Target, the HTH-type transcriptional regulator SarZ from Dehalobacter: MEDCIYKSSPYRSPGSRIAVLYRMDRDFFAKKLKEYCLGTSEMAVLLQLSYYRELSQDQISTNIVMDKTTLSKIVKKLLHKGHIYMVRDTQDNRVHLLGLTQKGQEMIPVLKDATAEWVSIISKGFEPEEITLFCNILDRMIVSVEAYEADQVNN
Starting binder, a nanobody: EVQLQESGGGLVQAGGSLRLSCAASGRYVNSLVMGWFRQAPGKEREFVAEIGPSGSSTYYADSVKGRFTISRDNAKNTVYLQMNSLKPEDTAVYYCAARGKRYGFPPYWGQGTQVTVSS

Predicted structure:
């Protein structure tokens, strides 16, 4: 009964607010990326590789909560478009590492500019400290969910 | 609530070594990604290193790769940063940080420990 305390607005729980903002976020980036023929899932992968340089698919799957089947399809698209490369890890031949090509690197400023624009839109009217706190709270909520999931495995 | 406490900072000559420790407490700490950030005076806090819950997955900033080693002892809920071949530019307050497995900026931070490298 998540919404019992919100009887006047039973669909305005924290979860429904997150869902609405997520859809608006996805719509915004879909429009911005259309001219580059990139999906928002492809954007997420490219940004991960810009920060970490090289990652395995398992690491990416964990970092952005993307199932391995879906991620494999996104990786194939990015390889075909020439934005990423794939190499075998010299220390473990069973592992493939992904990294950005020069073409992929050239996309990063575009993706970061679009992200900054979105941040400006949703941050309008807030103090920087409020946005920092909000992000901190969201990250703590992620930890709470992970702790809950760990408890369910043990039970 | 996750709580982090650093120790092991100090003054060292260039070329020397220090080992930082971070004691973690809280219900879920052995499942967190743990890491180190640093902040020099007048500069933004920057990433140094991180280690996954099992201890097998590590990542380092380019500026410290090959000189610093992150490790963890889950029996003691402690994360270590072994800093070798120290340079004056490594001078900073070093912060222990923790986050969930998913991508994100760490929401949990220690108070910091000062590392000063003299030339």
């Amino acid at each position: 009964m998540e919404d019992c305390i919100y009887k006047s607005s039973p669909y305005r729980s924290p979860g429904s607010r997150i869902a609405v903002l997520y859809r608006m976020d996805r719509d915004f980036f879909a429009k911005k990326l259309k001219e580059y023929c990139l999906g928002t899932s492809e954007m997420a992968v490219l940004l991960q590789l810009s920060y970490y340089r090289e990652l395995s698919q398992d690491q990416i799957s964990t970092n952005i909560v993307m199932d391995k089947t879906t991620l494999s399809k996104i990786v194939k698209k990015l390889l075909h478009k020439g934005h990423i490369y794939m190499v075998r890890d010299t220390q473990d031949n069973r592992v493939h590492l992904l990294g950005l090509t020069q073409k992929g690197q050239e996309m990063i400023p575009v993706l970061k500019d679009a992200t900054a624009e979105w941040v400006s839109i949703i941050s309008k009217g807030f103090e920087p400290e409020e946005i920092t706190l909000f992000c901190n709270i969201l990250d703590r909520m992620i930890v709470s969910v992970e702790a809950y999931e760990a408890d369910q495995v043990n039970n | 609530e996750v709580q982090l406490q650093e120790s092991g900072g100090g003054l060292v000559q260039a070329g020397g070594s220090l080992r930082l420790s971070c004691a973690a407490s809280g219900r879920y700490v052995n499942s967190l990604v743990m890491g180190w950030f640093r902040q020099a005076p007048g500069k933004e806090r920057e990433f140094v290193a991180e280690i996954g819950p099992s201890g097998s997955s590590t990542y380092y900033a380019d500026s410290v790769k090959g000189r610093f080693t992150i490790s963890r002892d889950n029996a003691k809920n402690t994360v270590y940063l072994q800093m070798n071949s120290l340079k004056p530019e490594d001078t900073a307050v070093y912060y222990c940080a923790a986050r969930g497995k998913r991508y994100g900026f760490p929401p949990y931070w220690g108070q910091g420990t000062q590392v000063t490298v003299s030339s």

Every structure here is modeled, and every effect on binding is an estimate from those models that no experiment has tested.

### G100P and P106F

Both swaps sat in CDR3. In the baseline, Gly100 made only slight contact with the target's Val143 and Glu146, and Pro106 had no steady contact. Carrying G100P and P106F, the binder was predicted to form a far stronger interaction with the target than the baseline did. Pro100 now packed against Ile142 and Val143, while Phe106 lay on Tyr51 and its backbone hydrogen-bonded to that residue. The whole binder shifted, costing Arg27 and Asp62 their salt bridges with Asp151 and Arg53. The added nonpolar and aromatic contact probably outweighed those losses, though the swaps weren't tested apart. Both were carried forward.

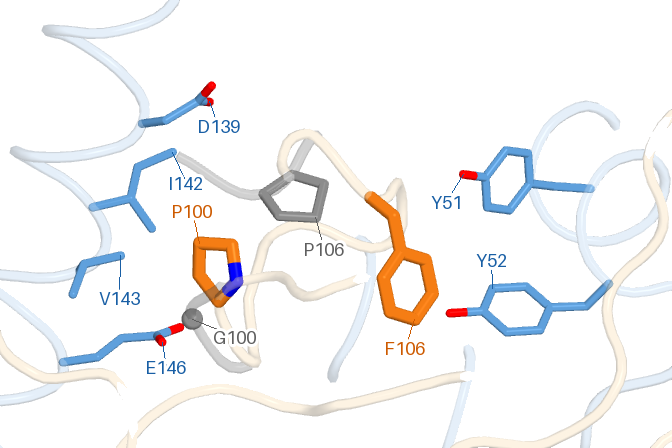
The G100P and P106F mutant near the target's Tyr51, Tyr52, Ile142 and Val143, with old side chains in gray, new ones in orange and target residues in blue. Each close-up shows one of several predicted models, with close polar atoms joined by dashes; a bond that most other predictions lack is treated as absent in the text.

### L32T and R102H

Leu32, in CDR1, packed on the target's Val143. Arg102, in CDR3, packed on Val65, and its backbone hydrogen-bonded to Glu146. The predicted verdict for the L32T and R102H mutant: an impaired binder. Thr32 kept only a faint touch on Val143, perhaps because it is smaller and more polar than leucine. His102 actually gained contacts, packing on Thr62 and Glu146 as well as Val65 and hydrogen-bonding to the backbone of Thr62, so the contacts don't fully explain the decline. The baseline stayed as it was.

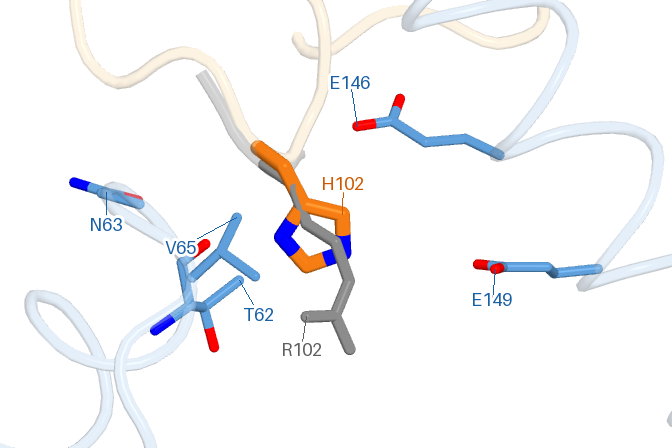
The R102H swap beside the target's Thr62, Asn63, Val65, Glu146 and Glu149.

### R102P and Y103F

Here Arg102 was changed again, along with its CDR3 neighbor Tyr103, which packed on the target's Ile142. In the R102P and Y103F mutant, recognition of the target was predicted to be far poorer. The model could not settle on a reliable placement for this binder, so there are no new contacts to read. Proline does remove arginine's positive charge near an acidic patch of the target, which may have mattered, but the pair can't be untangled. Neither swap was kept.

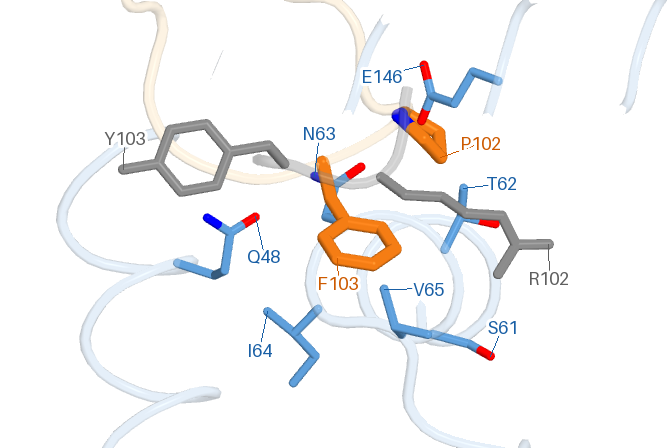
The R102P and Y103F side chains laid onto the earlier design's position, near the target's Gln48, Thr62, Asn63, Val65 and Glu146.

### L32M and P107K

Leu32 still rested on Val143, and Pro107, late in CDR3, packed on the target's Asp139. With L32M and P107K in place, the binder was predicted to associate with the target much less readily than the baseline. On paper the contacts looked fine: Met32 stayed on Val143, Lys107 added a salt bridge with Asp139, and the backbone of Gly104 picked up a hydrogen bond to Tyr52. Nothing in that list explains so large a drop. The baseline was unchanged.

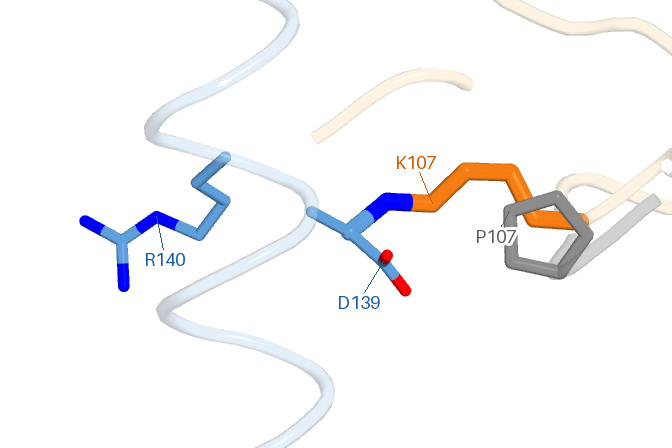
The P107K swap beside the target's Asp139 and Arg140.

### Y103V and P107D

This mutant altered two CDR3 positions, Tyr103 on the target's Ile142 and Pro107 on Asp139. Together, Y103V and P107D were predicted to reduce affinity for the target. Val103 made only passing contact with Asn63, Asp139 and Ile142, and Asp107 had no steady partner. Leu32 also lost its hold on Val143. Valine is smaller than tyrosine, and an aspartate facing the target's own Asp139 would tend to be repelled; either could have contributed. Both swaps were dropped.

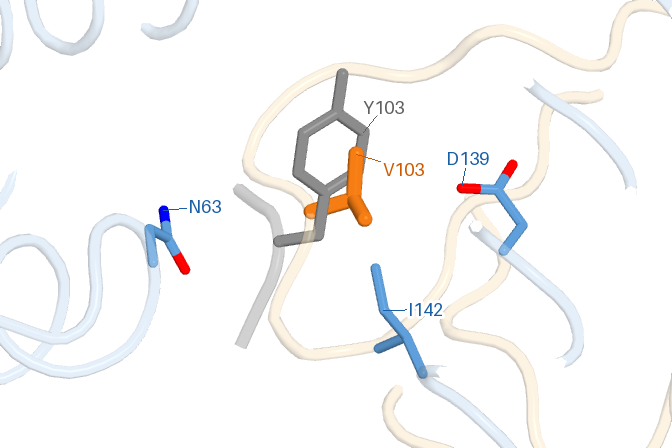
The Y103V swap beside the target's Asn63, Asp139 and Ile142.

### Y59H

Tyr59, in CDR2, packed on the target's Tyr52, Leu55 and Gln59, and its side chain hydrogen-bonded to the backbone of Glu54. Carrying Y59H, the binder was predicted to form a stronger interaction with the target than the baseline. His59 kept the bond to Glu54 and the packing on Leu55 and Gln59, gave up Tyr52, and gained a hydrogen bond to Gln59. That extra polar contact is the likeliest reason, and this swap was tested alone. His59 joined the baseline.

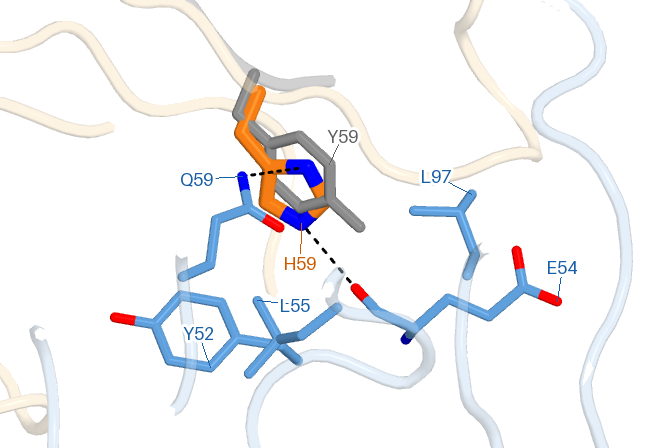
The Y59H swap beside the target's Tyr52, Glu54, Leu55, Gln59 and Leu97.

### R102L and P107L

In the updated baseline, Arg102 packed on the target's Thr62 and Val65, formed salt bridges with Glu146 and Glu149, and kept its backbone hydrogen bond to Glu146. Pro107 remained on Asp139. The computed verdict for R102L with P107L: an impaired binder. Leu102 held on to the packing and the backbone bond but, being uncharged, lost both salt bridges, a plausible cause. Leu107 still packed on Asp139. Neither swap was carried forward.

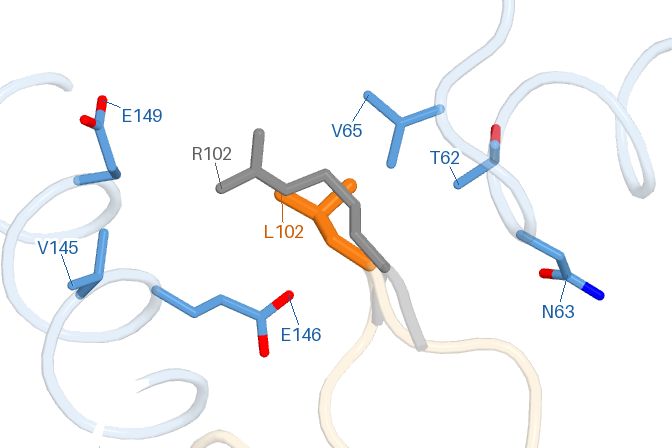
The R102L swap beside the target's Thr62, Val65, Glu146 and Glu149.

### S31R and H59Y

Ser31, in CDR1, had no steady contact with the target. His59 was returned to the original tyrosine. In the S31R and H59Y mutant, recognition of the target was predicted to be poorer. Arg31 reached Ala147 and Ala150 and formed a salt bridge with Asp151, yet Tyr59 lost the hydrogen bond to Gln59 and the packing on Leu55. Losing the histidine's contacts may have outweighed what arginine brought. The baseline kept Ser31 and His59.

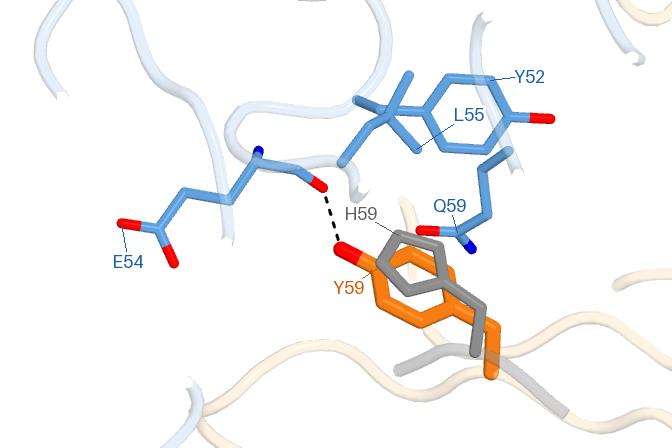
The H59Y swap beside the target's Tyr52, Glu54, Leu55 and Gln59.

### H59Y and F106Y

The same reversal at position 59 was paired with a change at Phe106, which packed on the target's Tyr51 and Tyr52 while its backbone hydrogen-bonded to Tyr51. The H59Y and F106Y mutant was expected to associate with the target less readily than the baseline. Tyr106 reproduced every contact of Phe106. Tyr59 again lacked the hydrogen bond to Gln59, the clearest loss on view and a likely contributor. Both swaps were set aside.

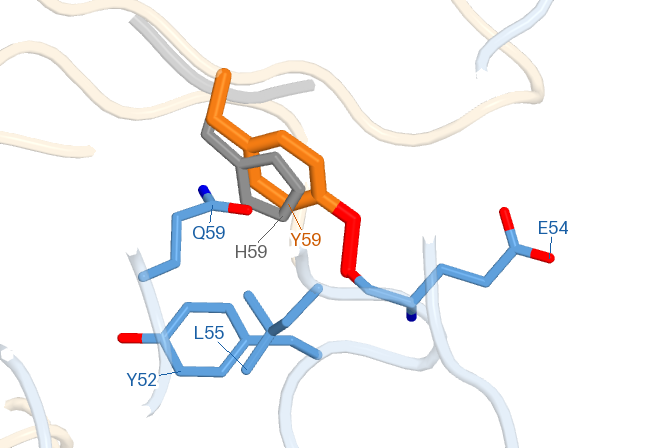
The H59Y swap beside the target's Tyr52, Glu54, Leu55 and Gln59, from the mutant that also carried F106Y.

### R99S and F105W

Arg99, in CDR3, hydrogen-bonded to the target's Tyr52 and Asn63, while Phe105 packed on Leu47 and Tyr51. Together, R99S and F105W were predicted to reduce affinity for the target by a wide margin. The model offered no dependable placement, so the new contacts are unknown. Serine is much shorter than arginine and may not have reached the same partners, but tryptophan's added bulk could equally be involved. The baseline held.

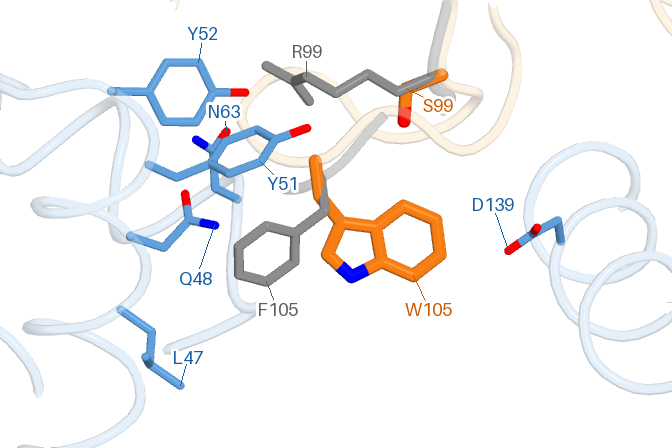
The R99S and F105W side chains laid onto the earlier design's position, near the target's Leu47, Gln48, Tyr51, Tyr52 and Asn63.

### G104Q

Gly104, in CDR3, used its backbone to hydrogen-bond to the target's Gln48, Tyr52 and Asn63. Carrying G104Q, the binder was predicted to form a far weaker interaction with the target than the baseline. The backbone bond to Gln48 survived, but those to Tyr52 and Asn63 were gone. Gln104 packed on Ile64, and Tyr103 gained contact with Asp139. A bulky side chain where there had been none probably disturbed this close backbone contact. Gly104 stayed.

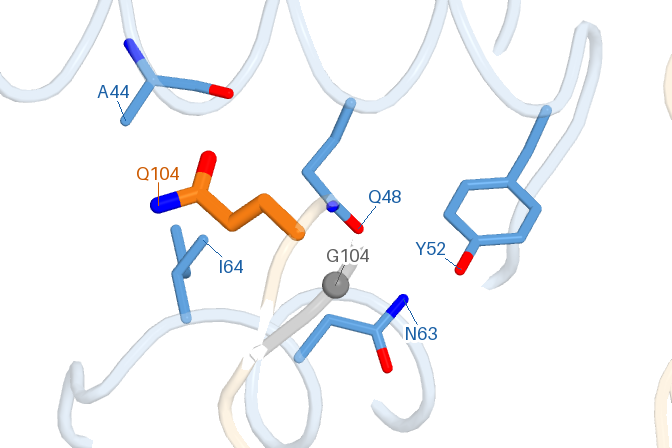
The G104Q swap beside the target's Ala44, Gln48, Tyr52, Asn63 and Ile64.

### R102E and Y103H

Arg102, with its salt bridges to the target's Glu146 and Glu149, was changed together with Tyr103, which packed on Ile142. The predicted verdict for R102E with Y103H: a severely impaired binder. No trustworthy placement emerged from the model. Glutamate reverses the charge facing two target glutamates, so repulsion is a reasonable suspect, though the histidine's share is unknown. The baseline was not altered.

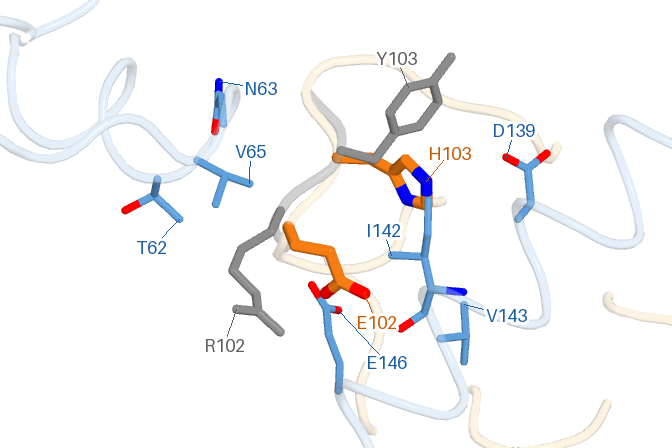
The R102E and Y103H side chains laid onto the earlier design's position, near the target's Thr62, Val65, Ile142 and Glu146.

### E50S and F105Y

Glu50, in CDR2, hydrogen-bonded to the target's Tyr52 and packed on it. Phe105 lay on Leu47 and Tyr51. In the E50S and F105Y mutant, recognition of the target was predicted to be intact, about level with the baseline. Ser50 had no steady contact, whereas Tyr105 packed on Gln48 and Tyr51 and added a hydrogen bond to Gln48. Its extra polar group may have offset the loss at position 50. With no predicted gain, the swaps were not adopted.

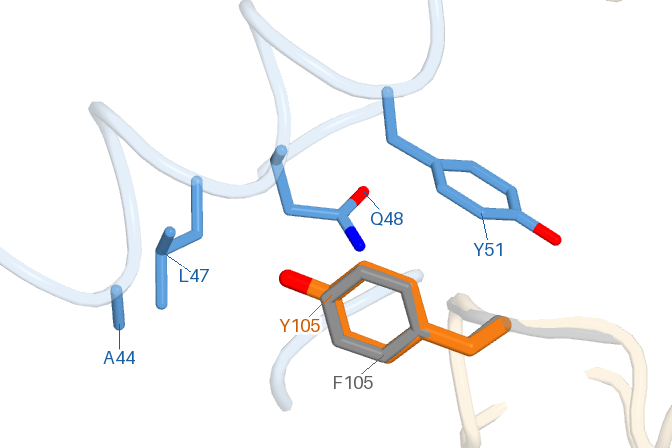
The F105Y swap beside the target's Ala44, Leu47, Gln48 and Tyr51.

### R99T and R102H

Both CDR3 arginines changed here: Arg99, bonded to the target's Tyr52 and Asn63, and Arg102, salt-bridged to Glu146 and Glu149. The R99T and R102H mutant was expected to associate with the target much less readily than the baseline. Its placement could not be modeled reliably. Threonine is short and uncharged, and histidine is usually mostly neutral, so weaker attraction to the target's acidic residues is a fair guess. Both arginines were retained.

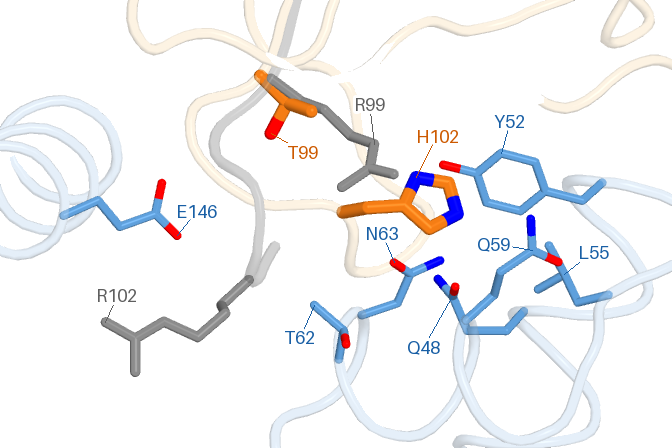
The R99T and R102H side chains laid onto the earlier design's position, near the target's Tyr52, Thr62, Asn63 and Glu146.

### S31Y and P107V

Ser31 had no steady contact with the target, and Pro107 packed on Asp139. Together, S31Y and P107V were predicted to enhance affinity for the target. Tyr31 packed on Ala147 and Ala150 and hydrogen-bonded to Asp151, while Val107 stayed on Asp139. The new aromatic contact in CDR1 is the likelier source, but the swaps were not separated. Both entered the baseline.

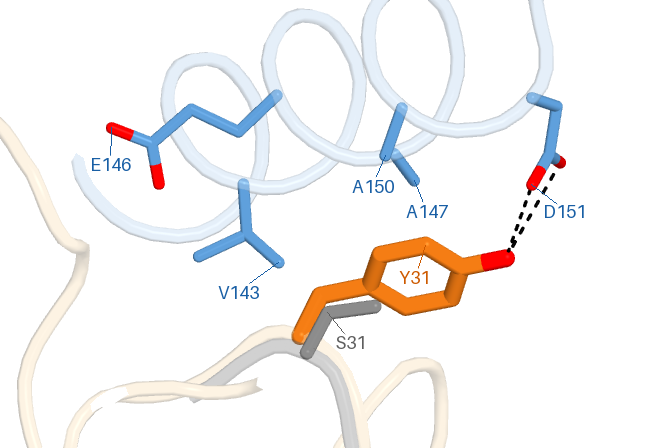
The S31Y swap beside the target's Val143, Glu146, Ala147, Ala150 and Asp151.

### Y28I and L32F

Both positions are in CDR1. Tyr28 packed on the target's Val143, Ser144 and Ala147, and Leu32 on Val143. Carrying Y28I and L32F, the binder was predicted to form a weaker interaction with the target than the baseline. Ile28 touched only Val143, while Phe32 kept its contact there. The smaller, nonaromatic side chain at position 28 probably gave up useful surface. Neither swap was kept.

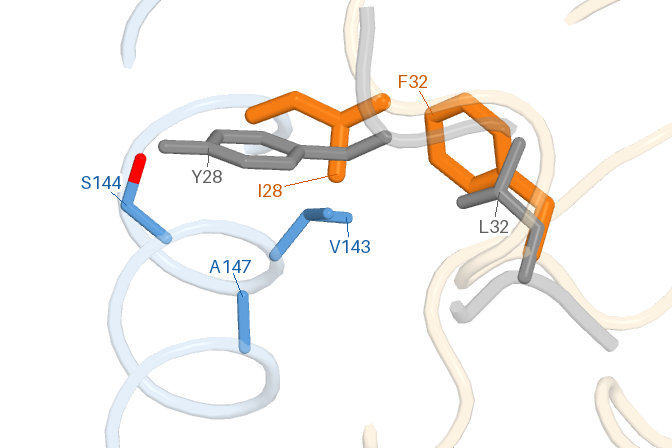
The Y28I and L32F swaps beside the target's Val143, Ser144 and Ala147.

### The final design

The best design overall was the S31Y and P107V mutant, which also carried G100P, P106F and Y59H. It was predicted to bind far better than the starting nanobody.

Final binder: EVQLQESGGGLVQAGGSLRLSCAASGRYVNYLVMGWFRQAPGKEREFVAEIGPSGSSTHYADSVKGRFTISRDNAKNTVYLQMNSLKPEDTAVYYCAARPKRYGFFVYWGQGTQVTVSS

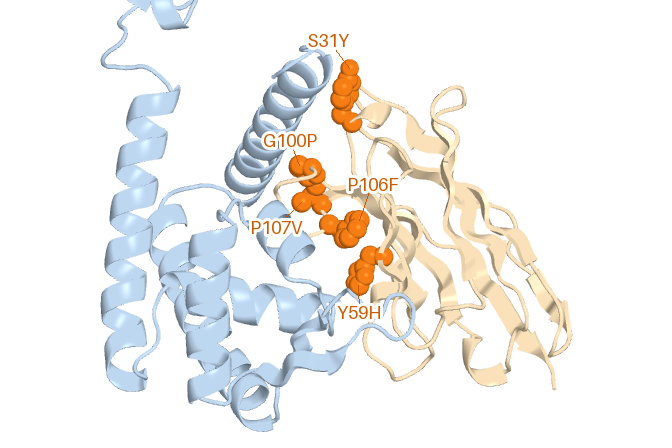
The whole final complex, with the target in pale blue, the binder in pale orange and the side chains that differ from the start as orange spheres.

### What this target wants from a binder

The predictions favor a CDR3 that anchors the interface. Gly104 has the clearest case: tested alone, glutamine there was predicted to be very costly, so this spot should stay free of a side chain. Arg102 faces Glu146 and Glu149 and seems to want a long, positive side chain. Histidine, proline, leucine and glutamate all fared worse, though always beside another swap. Arg99 looks similar, with the same caveat for serine and threonine.

Around the target's Tyr51 and Tyr52, aromatic residues at 105 and 106 look suitable, although tryptophan at 105 came with a large predicted loss alongside R99S. Tyr103 is best left alone, since phenylalanine, valine and histidine all appeared in weaker mutants. Position 107 is less clear: valine arrived with a gain, while lysine, aspartate and leucine arrived with losses, all in pairs.

In CDR2, His59 is favored over tyrosine for its bond to Gln59. In CDR1, the predictions favor tyrosine at 28 and 31 and leucine at 32, against the helix running from Val143 to Asp151. The things to avoid are negative charge near the target's glutamates, bulk at 104, and trust in a single new salt bridge: Lys107 and Arg31 each gained one in mutants that were still predicted to bind less well.